The target is a bacterial DUF4258 domain-containing protein, and the sequence used here may be a single domain of it. The site bound by the antibody Fv in the models comprises the target's N-terminal segment, a nearby helix and parts of the adjoining strands.

Target sequence: MVLRDQLDIRVHAAQRMLERNISVDDVLVVLNTGATIEEYPDDTPYPSRLTLGWVAERPVHVVWATAVTGRIVVITVYEPDSEEWDNTFRRRRT

Starting Fv: VH: QVQLQESGPGLVKPSQTLSLTCSFSGFSLSTSGIGVGWIRQPSGKGLEWLAHIEYDDLKNYNPSLKSRLTISKDTSKNQVSLKITSVTAADTAVYFCARIANKEIGFGSWGQGTLVTVSS VL: DIQMTQSTSSLSASVGDRVTITCRASQSISKFFNWYQQKPGKAVKLLIYWASNLRSGVPSRFSGSGSGTDYTLTISSLQQEDFATYFCQQVYSSPLTFGQGTKLEIK

The two are predicted to dock like this:
């Protein structure tokens, strides 16, 4: 369960959200109702995760991590490319 | 079937530490997106969230009580524990534990509750 | 802190009635909002999550609606087993907070 007051939106993620008209509340929905489809245990400073969710009918990917402070760091937000991802947006195309 | 059951001391003296255990079955706290939380209810009053702990050991505490609360889990025993230090009569309540799941964004399954009375 | 206000603490109704219970948040909570049912001697039940999603196993006579600050629970045709206390809750920000409850009693 991710709460609004835990979110720390990196500048890069905020820029992507603005470009795509994705609100902080939309990201909160994705983080709570979405599915984690990849994990990146070697990411620094914290291991990160890729979560798939939906803003209305738009697929949204959120890359995020849990800081040692308990805050939720939102690293990037994007709409998955259908040339790179399959029809479910869960798996990369080969 | 998901089941949760609270156990506690029943009676605690003021200034002591209250220790509660939630024992559960039908799910594992090793499962991604799962958590367990604690909620209390004083007699004839509303519900107050205390804390919750998630599968990845992420902990959340009610800020008004944070200095007195410790939540922990033992995944292998299917247990979650809550400690409340320096209890007073204001801590007299029924204490519930409840399962959290990401998709429900809430407390989906609750125990029956255990009464704790703080009295000298 | 986000305060959750149920303006009615007690409501009398008869079997077969349509009942509406309301809850107001002190700020927008973007549908991060749940309804619970509490009966004496029974475990608390989650009825509605995400403002309007009926939890599996909950009778279809229950429904939820609302957005922003104003939320409602509706029971379309009240049954004898529906006499209980109903709590709203926000799950938007810490601390998680509940309304004070609305007790639904036999008229």
């Amino acid at each position: 369960m991710v709460l609004r007051d835990q979110l720390d939106i990196r500048v890069h993620a905020a820029q992507r959200m603005l470009e795509r008209n994705i609100s902080v509340d939309d990201v909160l929905v994705v983080l709570n109702t979405g599915a984690t489809i990849e994990e990146y245990p070697d990411d620094t400073p914290y291991p990160s995760r890729l979560t798939l969710g939906w803003v209305a009918e738009r697929p949204v990917h959120v890359v995020w991590a849990t800081a040692v402070t308990g805050r939720i760091v939102v690293i990037t937000v994007y709409e998955p490319d259908s040339e790179e991802w399959d029809n479910t947006f869960r798996r990369r195309r080969t | 079937q998901v089941q949760l059951q609270e156990s506690g001391p029943g009676l605690v003296k003021p200034s002591q530490t209250l220790s509660l255990t939630c024992s559960f079955s039908g799910f594992s706290l090793s499962t991604s997106g799962i958590g367990v939380g604690w909620i209390r209810q004083p007699s004839g009053k509303g519900l107050e969230w205390l804390a919750h702990i998630e599968y990845d050991d992420l902990k959340n505490y009610n800020p008004s009580l944070k200095s007195r609360l410790t939540i922990s889990k033992d995944t292998s025993k299917n247990q979650v524990s809550l400690k409340i230090t320096s209890v007073t009569a204001a801590d007299t309540a029924v204490y519930f534990c409840a399962r959290i799941a990401n998709k429900e964004i809430g407390f989906g399954s609750w125990g029956q509750g255990t009464l704790v009375t703080v009295s000298s | 802190d986000i305060q959750m206000t149920q303006s009615t603490s007690s409501l009398s109704a008869s079997v077969g009635d349509r009942v509406t219970i309301t809850c107001r948040a002190s700020q927008s909570i973007s549908k991060f909002f749940n309804w619970y049912q509490q009966k004496p001697g029974k475990a608390v039940k989650l009825l509605i999550y995400w403002a309007s999603n009926l939890r599996s196993g909950v009778p279809s006579r229950f429904s939820g609606s609302g957005s922003g600050t104003d939320y409602t629970l509706t029971i379309s045709s009240l049954q004898q087993e529906d006499f209980a206390t109903y709590f709203c809750q926000q799950v938007y920000s810490s601390p998680l907070t509940f309304g004070q409850g609305t007790k639904l009693e036999i008229k």

All structures and effects described here are computed, not measured by experiment. Binder residues carry the prefix H: for the heavy chain or L: for the light chain, and target residues have no prefix. Numbering runs sequentially along each chain. Each trial modifies the working design, the best variant so far, and is compared with it.

Trial 1 combines H:E54W and H:L58S in CDR-H2 with L:F32Q in CDR-L1, and predicted affinity is far lower. In the starting Fv, H:Glu54 hydrogen bonds to the backbone of Met1, H:Leu58 rests against Gly70, and L:Phe32 covers Leu28, Val29 and Asn32 on the helix. The variant cannot be placed reliably on the target, so its contacts are unknown. Losing a carboxylate and two hydrophobic side chains could weaken several parts of the interface, and no single replacement can be blamed. The starting Fv remains the working design.

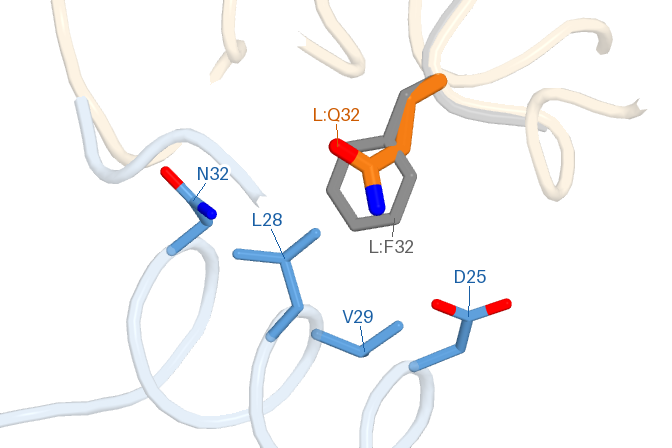
L:F32Q, overlaid on the earlier design's pose, with the old side chain in gray, the new one in orange, and target residues Asp25, Leu28, Val29 and Asn32 in blue. Here and below, any dashes link polar atoms that lie close in one sampled model; the text goes by what most predictions agree on, which may be fewer bonds.

In trial 2, H:N60S in CDR-H2 is predicted to be harmless. Asparagine and serine both hydrogen bond to Gln6, so either small polar side chain seems to serve. A hydrogen bond also appears between L:Ser93 and Asp5, without a clear benefit, and the replacement is not adopted.

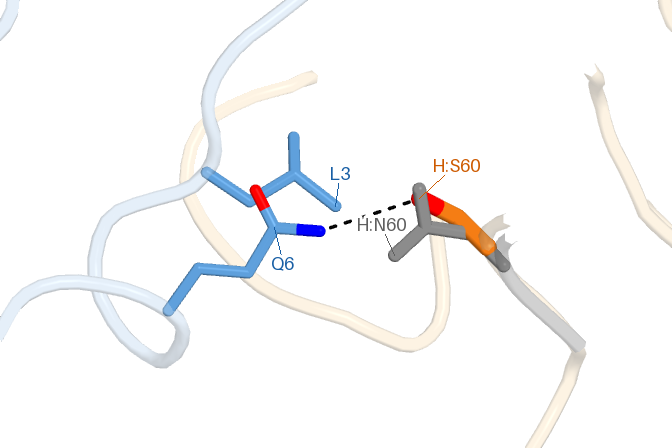
H:N60S beside target residues Leu3 and Gln6.

Trial 3, L:S94N in CDR-L3, leaves predicted affinity about the same. This position hydrogen bonds to Asp5 through its backbone before and after, which probably explains why the side chain can change. H:Ile105 picks up a contact with Met1, but the working design stays as it is.

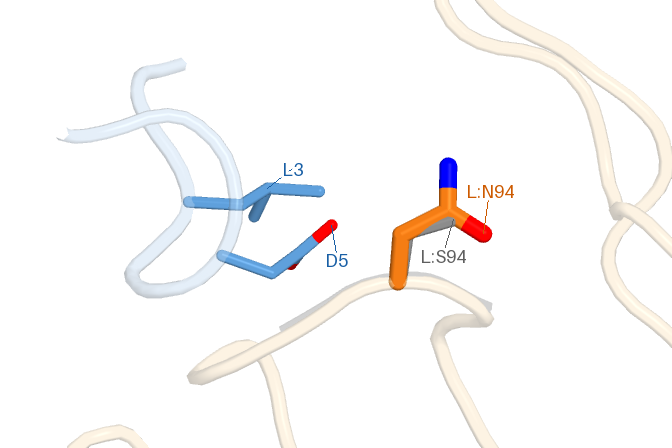
L:S94N with target residues Leu3 and Asp5.

With H:S32E in CDR-H1, trial 4 has higher predicted affinity. The serine has no consistent contact with the target, whereas the glutamate hydrogen bonds to Thr36 on a strand. The longer side chain apparently brings a hydrogen bond acceptor within reach of the threonine. H:Glu32 joins the working design.

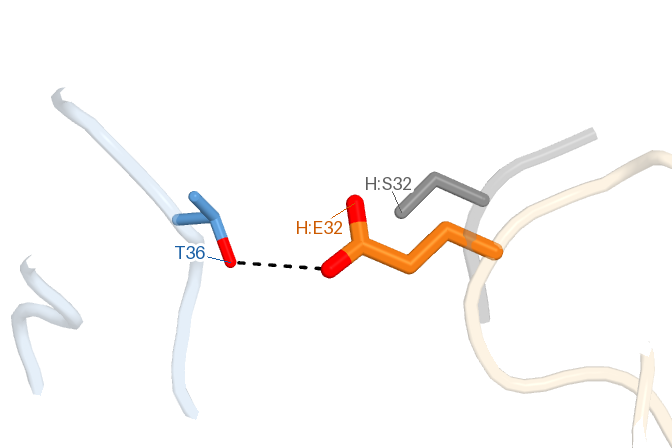
H:S32E and target residue Thr36.

Trial 5 makes H:G106A in CDR-H3 together with L:Y92D and L:S94T in CDR-L3, and predicted affinity is essentially unchanged. L:Tyr92 lies against Arg4, Asp25 and Leu28 and hydrogen bonds to Asp25. Aspartate keeps the packing and the backbone hydrogen bond with Arg4 and adds a salt bridge to it, but no longer reaches Asp25 or Leu28. CDR-L1 also loses some packing on that helix. Meanwhile, L:Thr94 adds a side-chain hydrogen bond to Asp5, and H:Ala106, like the glycine, only grazes Met1. Gains and losses may cancel, and the combination is set aside.

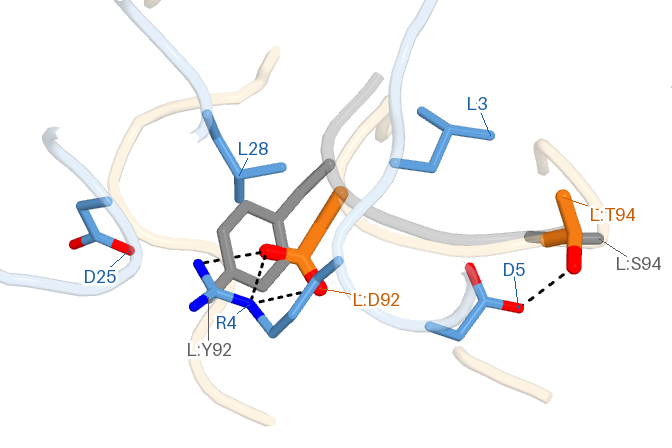
L:Y92D and L:S94T among target residues Leu3, Arg4, Asp5, Asp25 and Leu28.

Trial 6 tests H:G106A alone, which is predicted to be helpful. Its own contact with Met1 remains marginal, but H:Glu32 now packs against Thr36 and also hydrogen bonds to its backbone. Alanine is less flexible than glycine and may steady CDR-H3, although the contacts do not establish a mechanism. The result suggests that the light-chain pair in trial 5 offsets this benefit. H:Ala106 is carried forward.

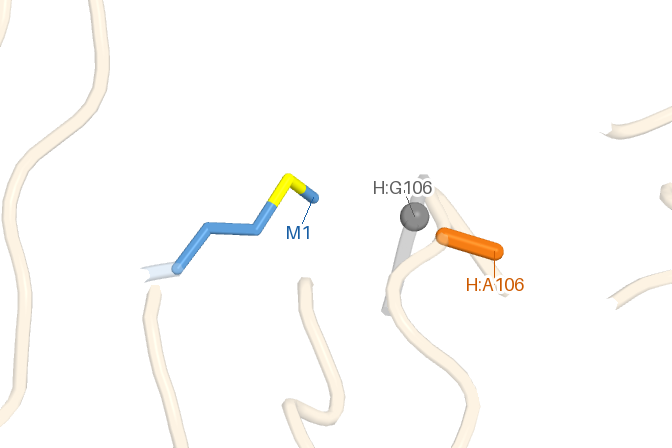
H:G106A near target residue Met1.

For H:G108A, also in CDR-H3, trial 7 shows no clear change in predicted affinity. Neither glycine nor alanine makes a lasting contact with the target here. The benefit of alanine thus seems to depend on its place in the loop, and the working design keeps H:Gly108.

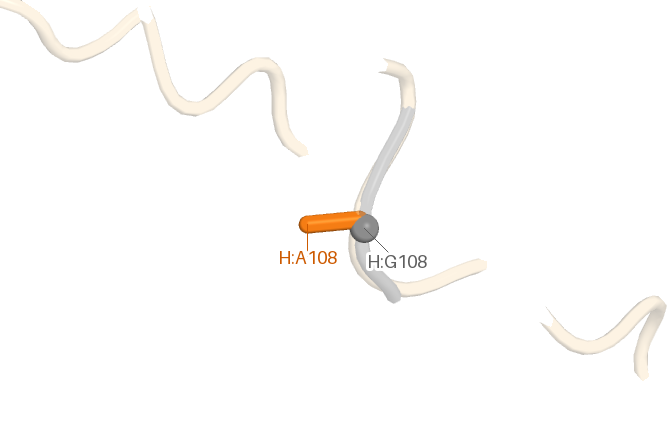
H:G108A, with no target residue near enough to be drawn.

Trial 8 brings together H:I100L in CDR-H3, L:F32I in CDR-L1 and L:S94G in CDR-L3, and the set is predicted to be very harmful. H:Leu100 still touches Met1, and L:Gly94 retains the backbone hydrogen bond to Asp5. However, L:Ile32 reaches only Leu28, where phenylalanine spans Leu28 and Val29. H:Glu32 also loses its packing against Thr36, and new contacts with Met1 and Thr33 elsewhere do not compensate. Poorer coverage of the helix is a plausible cause, but the three replacements are not separated here. None is kept.

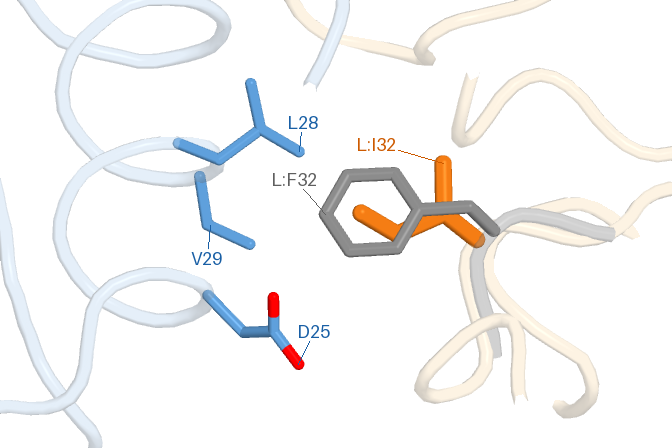
L:F32I facing target residues Asp25, Leu28 and Val29.

Trial 9 applies H:E32S, restoring the starting residue in CDR-H1, and predicted affinity is lower. The glutamate's hydrogen bonds and packing with Thr36 disappear, and serine forms no steady contact in their place. This agrees with trial 4 and supports the idea that reach matters at this position. H:Glu32 stays.

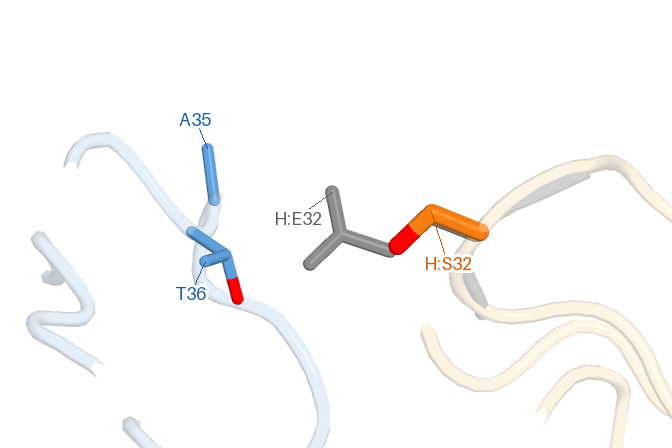
H:E32S with target residues Ala35 and Thr36.

H:F107Y, the CDR-H3 replacement in trial 10, is predicted to be harmful. Neither ring is in regular contact with the target. Elsewhere, H:Glu54 gains packing against Met1, while H:Glu32 loses it against Thr36 and H:Asn102 against Asn32. The added hydroxyl may disturb how the loop sits within the Fv, an indirect effect that these contacts cannot confirm. The phenylalanine is retained.

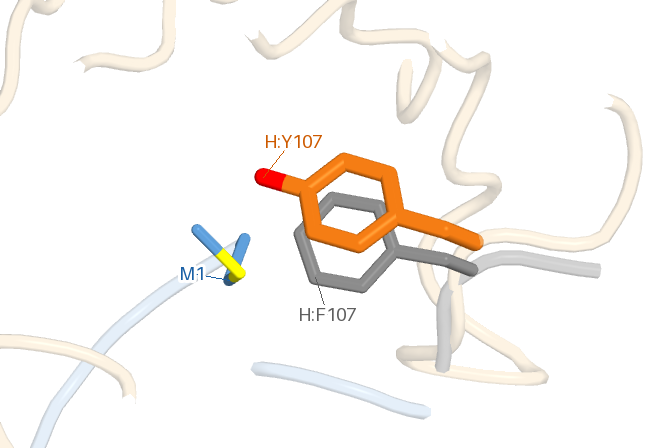
H:F107Y and target residue Met1.

Trial 11 introduces H:D56I in CDR-H2, with little effect on predicted affinity. The aspartate's salt bridge to Arg49 is lost, along with the hydrogen bond from neighboring H:Tyr55 to the same arginine. Isoleucine instead leans on Trp64, and H:Glu54 and H:Asn102 gain packing against Met1. New nonpolar contact appears to balance the lost polar interactions, and the working design is unchanged.

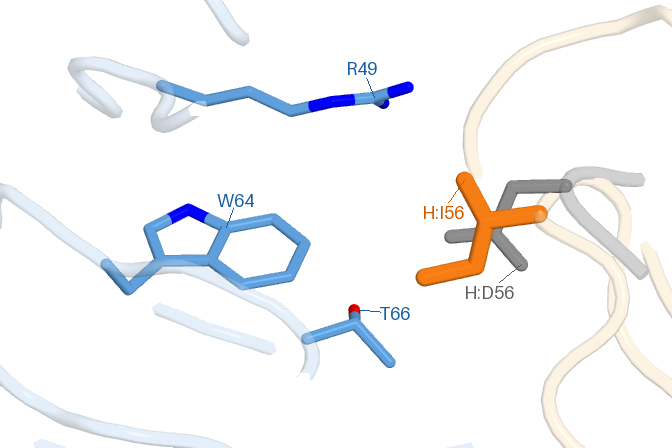
H:D56I among target residues Arg49, Trp64 and Thr66.

After H:N102T in CDR-H3, predicted affinity in trial 12 is lower. Asparagine links two parts of the site by hydrogen bonding to the Met1 backbone while lying against Asn32. Threonine still touches Asn32, but its hydrogen bond shifts to that residue's backbone. The shorter, branched side chain seems unable to maintain the link to Met1. H:Glu32 also loses packing against Thr36, though H:Glu54 gains some against Met1. H:Asn102 is kept.

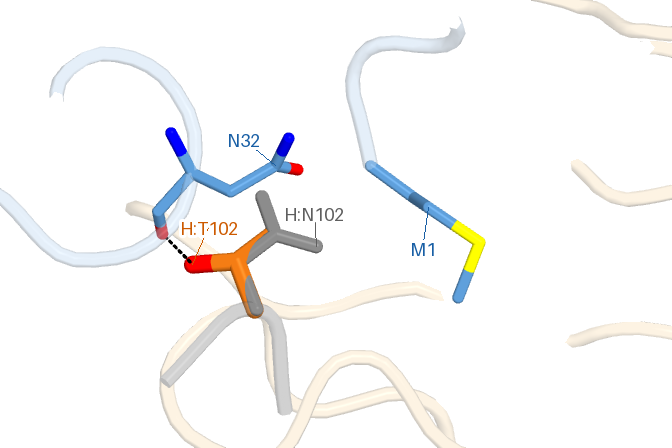
H:N102T with target residues Met1 and Asn32.

In trial 13, L:S93R in CDR-L3 is predicted to be harmless. Serine contacts Asp5, and arginine extends that packing to Arg4, at the cost of bringing two positive charges close together. L:Ser30 also loses its packing against Asp25. Repulsion may cancel the value of the extra contact, and the serine remains in the working design.

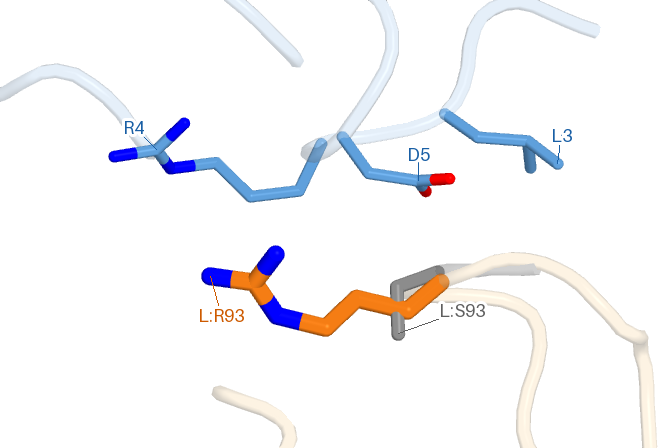
L:S93R beside target residues Leu3, Arg4 and Asp5.

Trial 14 makes H:K103Q in CDR-H3, and predicted affinity holds roughly level. Lysine only brushes Asn32 and Thr33, whereas glutamine packs against Thr33 and hydrogen bonds to its backbone. The added contacts bring no evident gain, perhaps because a hydrogen bond to the target merely replaces one to water. The replacement is not carried forward.

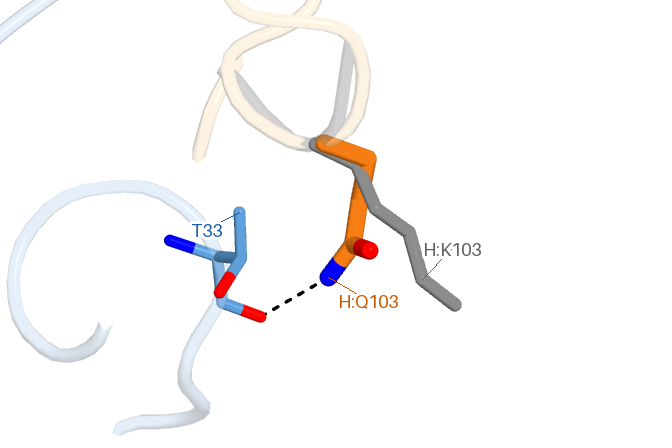
H:K103Q and target residue Thr33.

L:F32M in CDR-L1 gives trial 15 a far lower predicted affinity. Methionine keeps the phenylalanine's contact with Leu28 but misses Val29, as isoleucine does in trial 8, and H:Ile105 loses touch with Thr33. Because this replacement is made alone, it shows the position's importance in the models directly. Hydrophobicity is apparently not enough, and a broad, rigid ring probably fits this helix face better than a flexible chain. L:Phe32 stays.

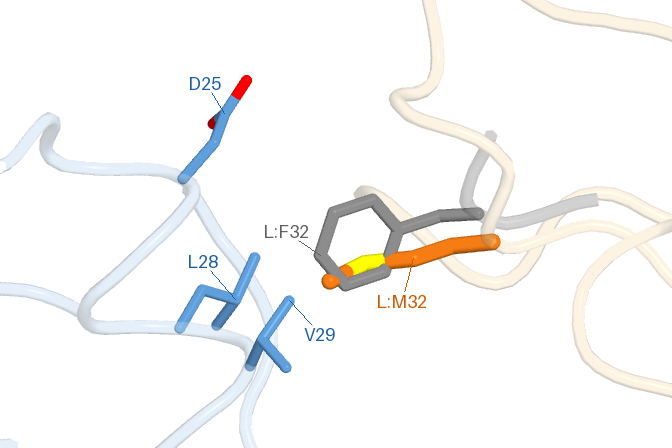
L:F32M facing target residues Asp25, Leu28 and Val29.

Trial 16 combines H:L58R and H:N60S in CDR-H2 with H:I105Q in CDR-H3, and predicted affinity is higher. In the working design, H:Leu58 touches only Ile72. Arginine lies along Thr66, Gly70 and Ile72 and hydrogen bonds to Gln6 and the Met1 backbone, a role suited to its long aliphatic stem and polar tip. H:Ser60 preserves the hydrogen bond to Gln6, and H:Gln105 keeps the isoleucine's contacts with Met1 and Asn32 while giving up Thr33.

Elsewhere, L:Trp50 gains contact with Thr33, H:Glu54 packs against Met1, and H:Lys103 forms a backbone hydrogen bond with Asn32. The salt bridge from H:Asp56 to Arg49 is lost, and H:Glu32 retains only its hydrogen bond to the Thr36 side chain. The arginine's new contacts offer a plausible explanation, but only H:N60S is tested alone, with no clear effect in an earlier background, so the gain belongs to the set. All three replacements are kept.

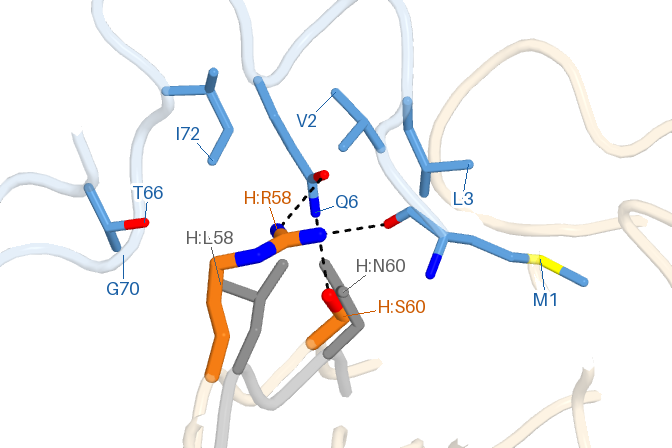
H:L58R and H:N60S with target residues Met1, Val2, Leu3, Gln6, Thr66, Gly70 and Ile72.

The best design overall is the variant from trial 16. It differs from the starting Fv by H:S32E, H:L58R, H:N60S, H:I105Q and H:G106A, its predicted affinity is far higher, and its interface is modelled with confidence.

Final Fv: VH: QVQLQESGPGLVKPSQTLSLTCSFSGFSLSTEGIGVGWIRQPSGKGLEWLAHIEYDDRKSYNPSLKSRLTISKDTSKNQVSLKITSVTAADTAVYFCARIANKEQAFGSWGQGTLVTVSS VL: DIQMTQSTSSLSASVGDRVTITCRASQSISKFFNWYQQKPGKAVKLLIYWASNLRSGVPSRFSGSGSGTDYTLTISSLQQEDFATYFCQQVYSSPLTFGQGTKLEIK

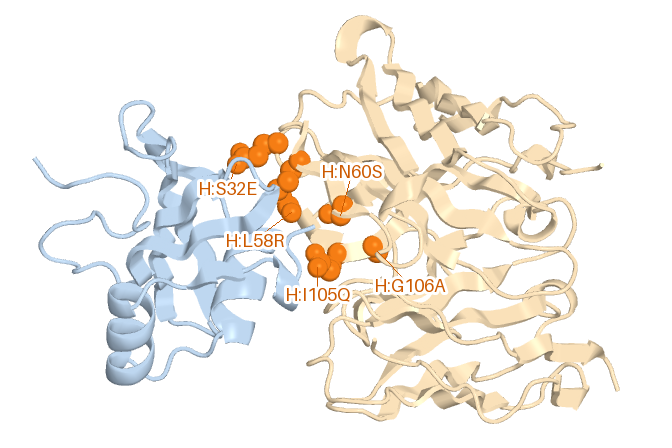
The whole final complex, with the target in pale blue, the binder in pale orange, and side chains that differ from the start as orange spheres.

Against this target, the predictions favor aromatic coverage of the helix and a mix of packing and hydrogen bonds around the N-terminus. The clearest preference is for phenylalanine at L:32, spanning Leu28 and Val29 and flanked by L:Trp50 and L:Tyr92. Met1 is surrounded by side chains including H:His52, H:Ile100 and L:Val91, while H:Glu54, H:Arg58 and H:Asn102 hydrogen bond to its backbone. The models also favor a glutamate at H:32 that reaches Thr36, alanine over glycine at H:106, and H:Arg58 in combination with H:Ser60 and H:Gln105.

There is more freedom at H:56, H:60, H:103, H:108, L:93 and L:94, where the single replacements tried are predicted to be harmless but offer no clear gain. The predictions argue against exchanging the ring of L:Phe32 for a nonaromatic side chain, shortening H:Glu32 to serine or H:Asn102 to threonine, and adding a hydroxyl to H:Phe107, even though that residue makes no steady contact with the target.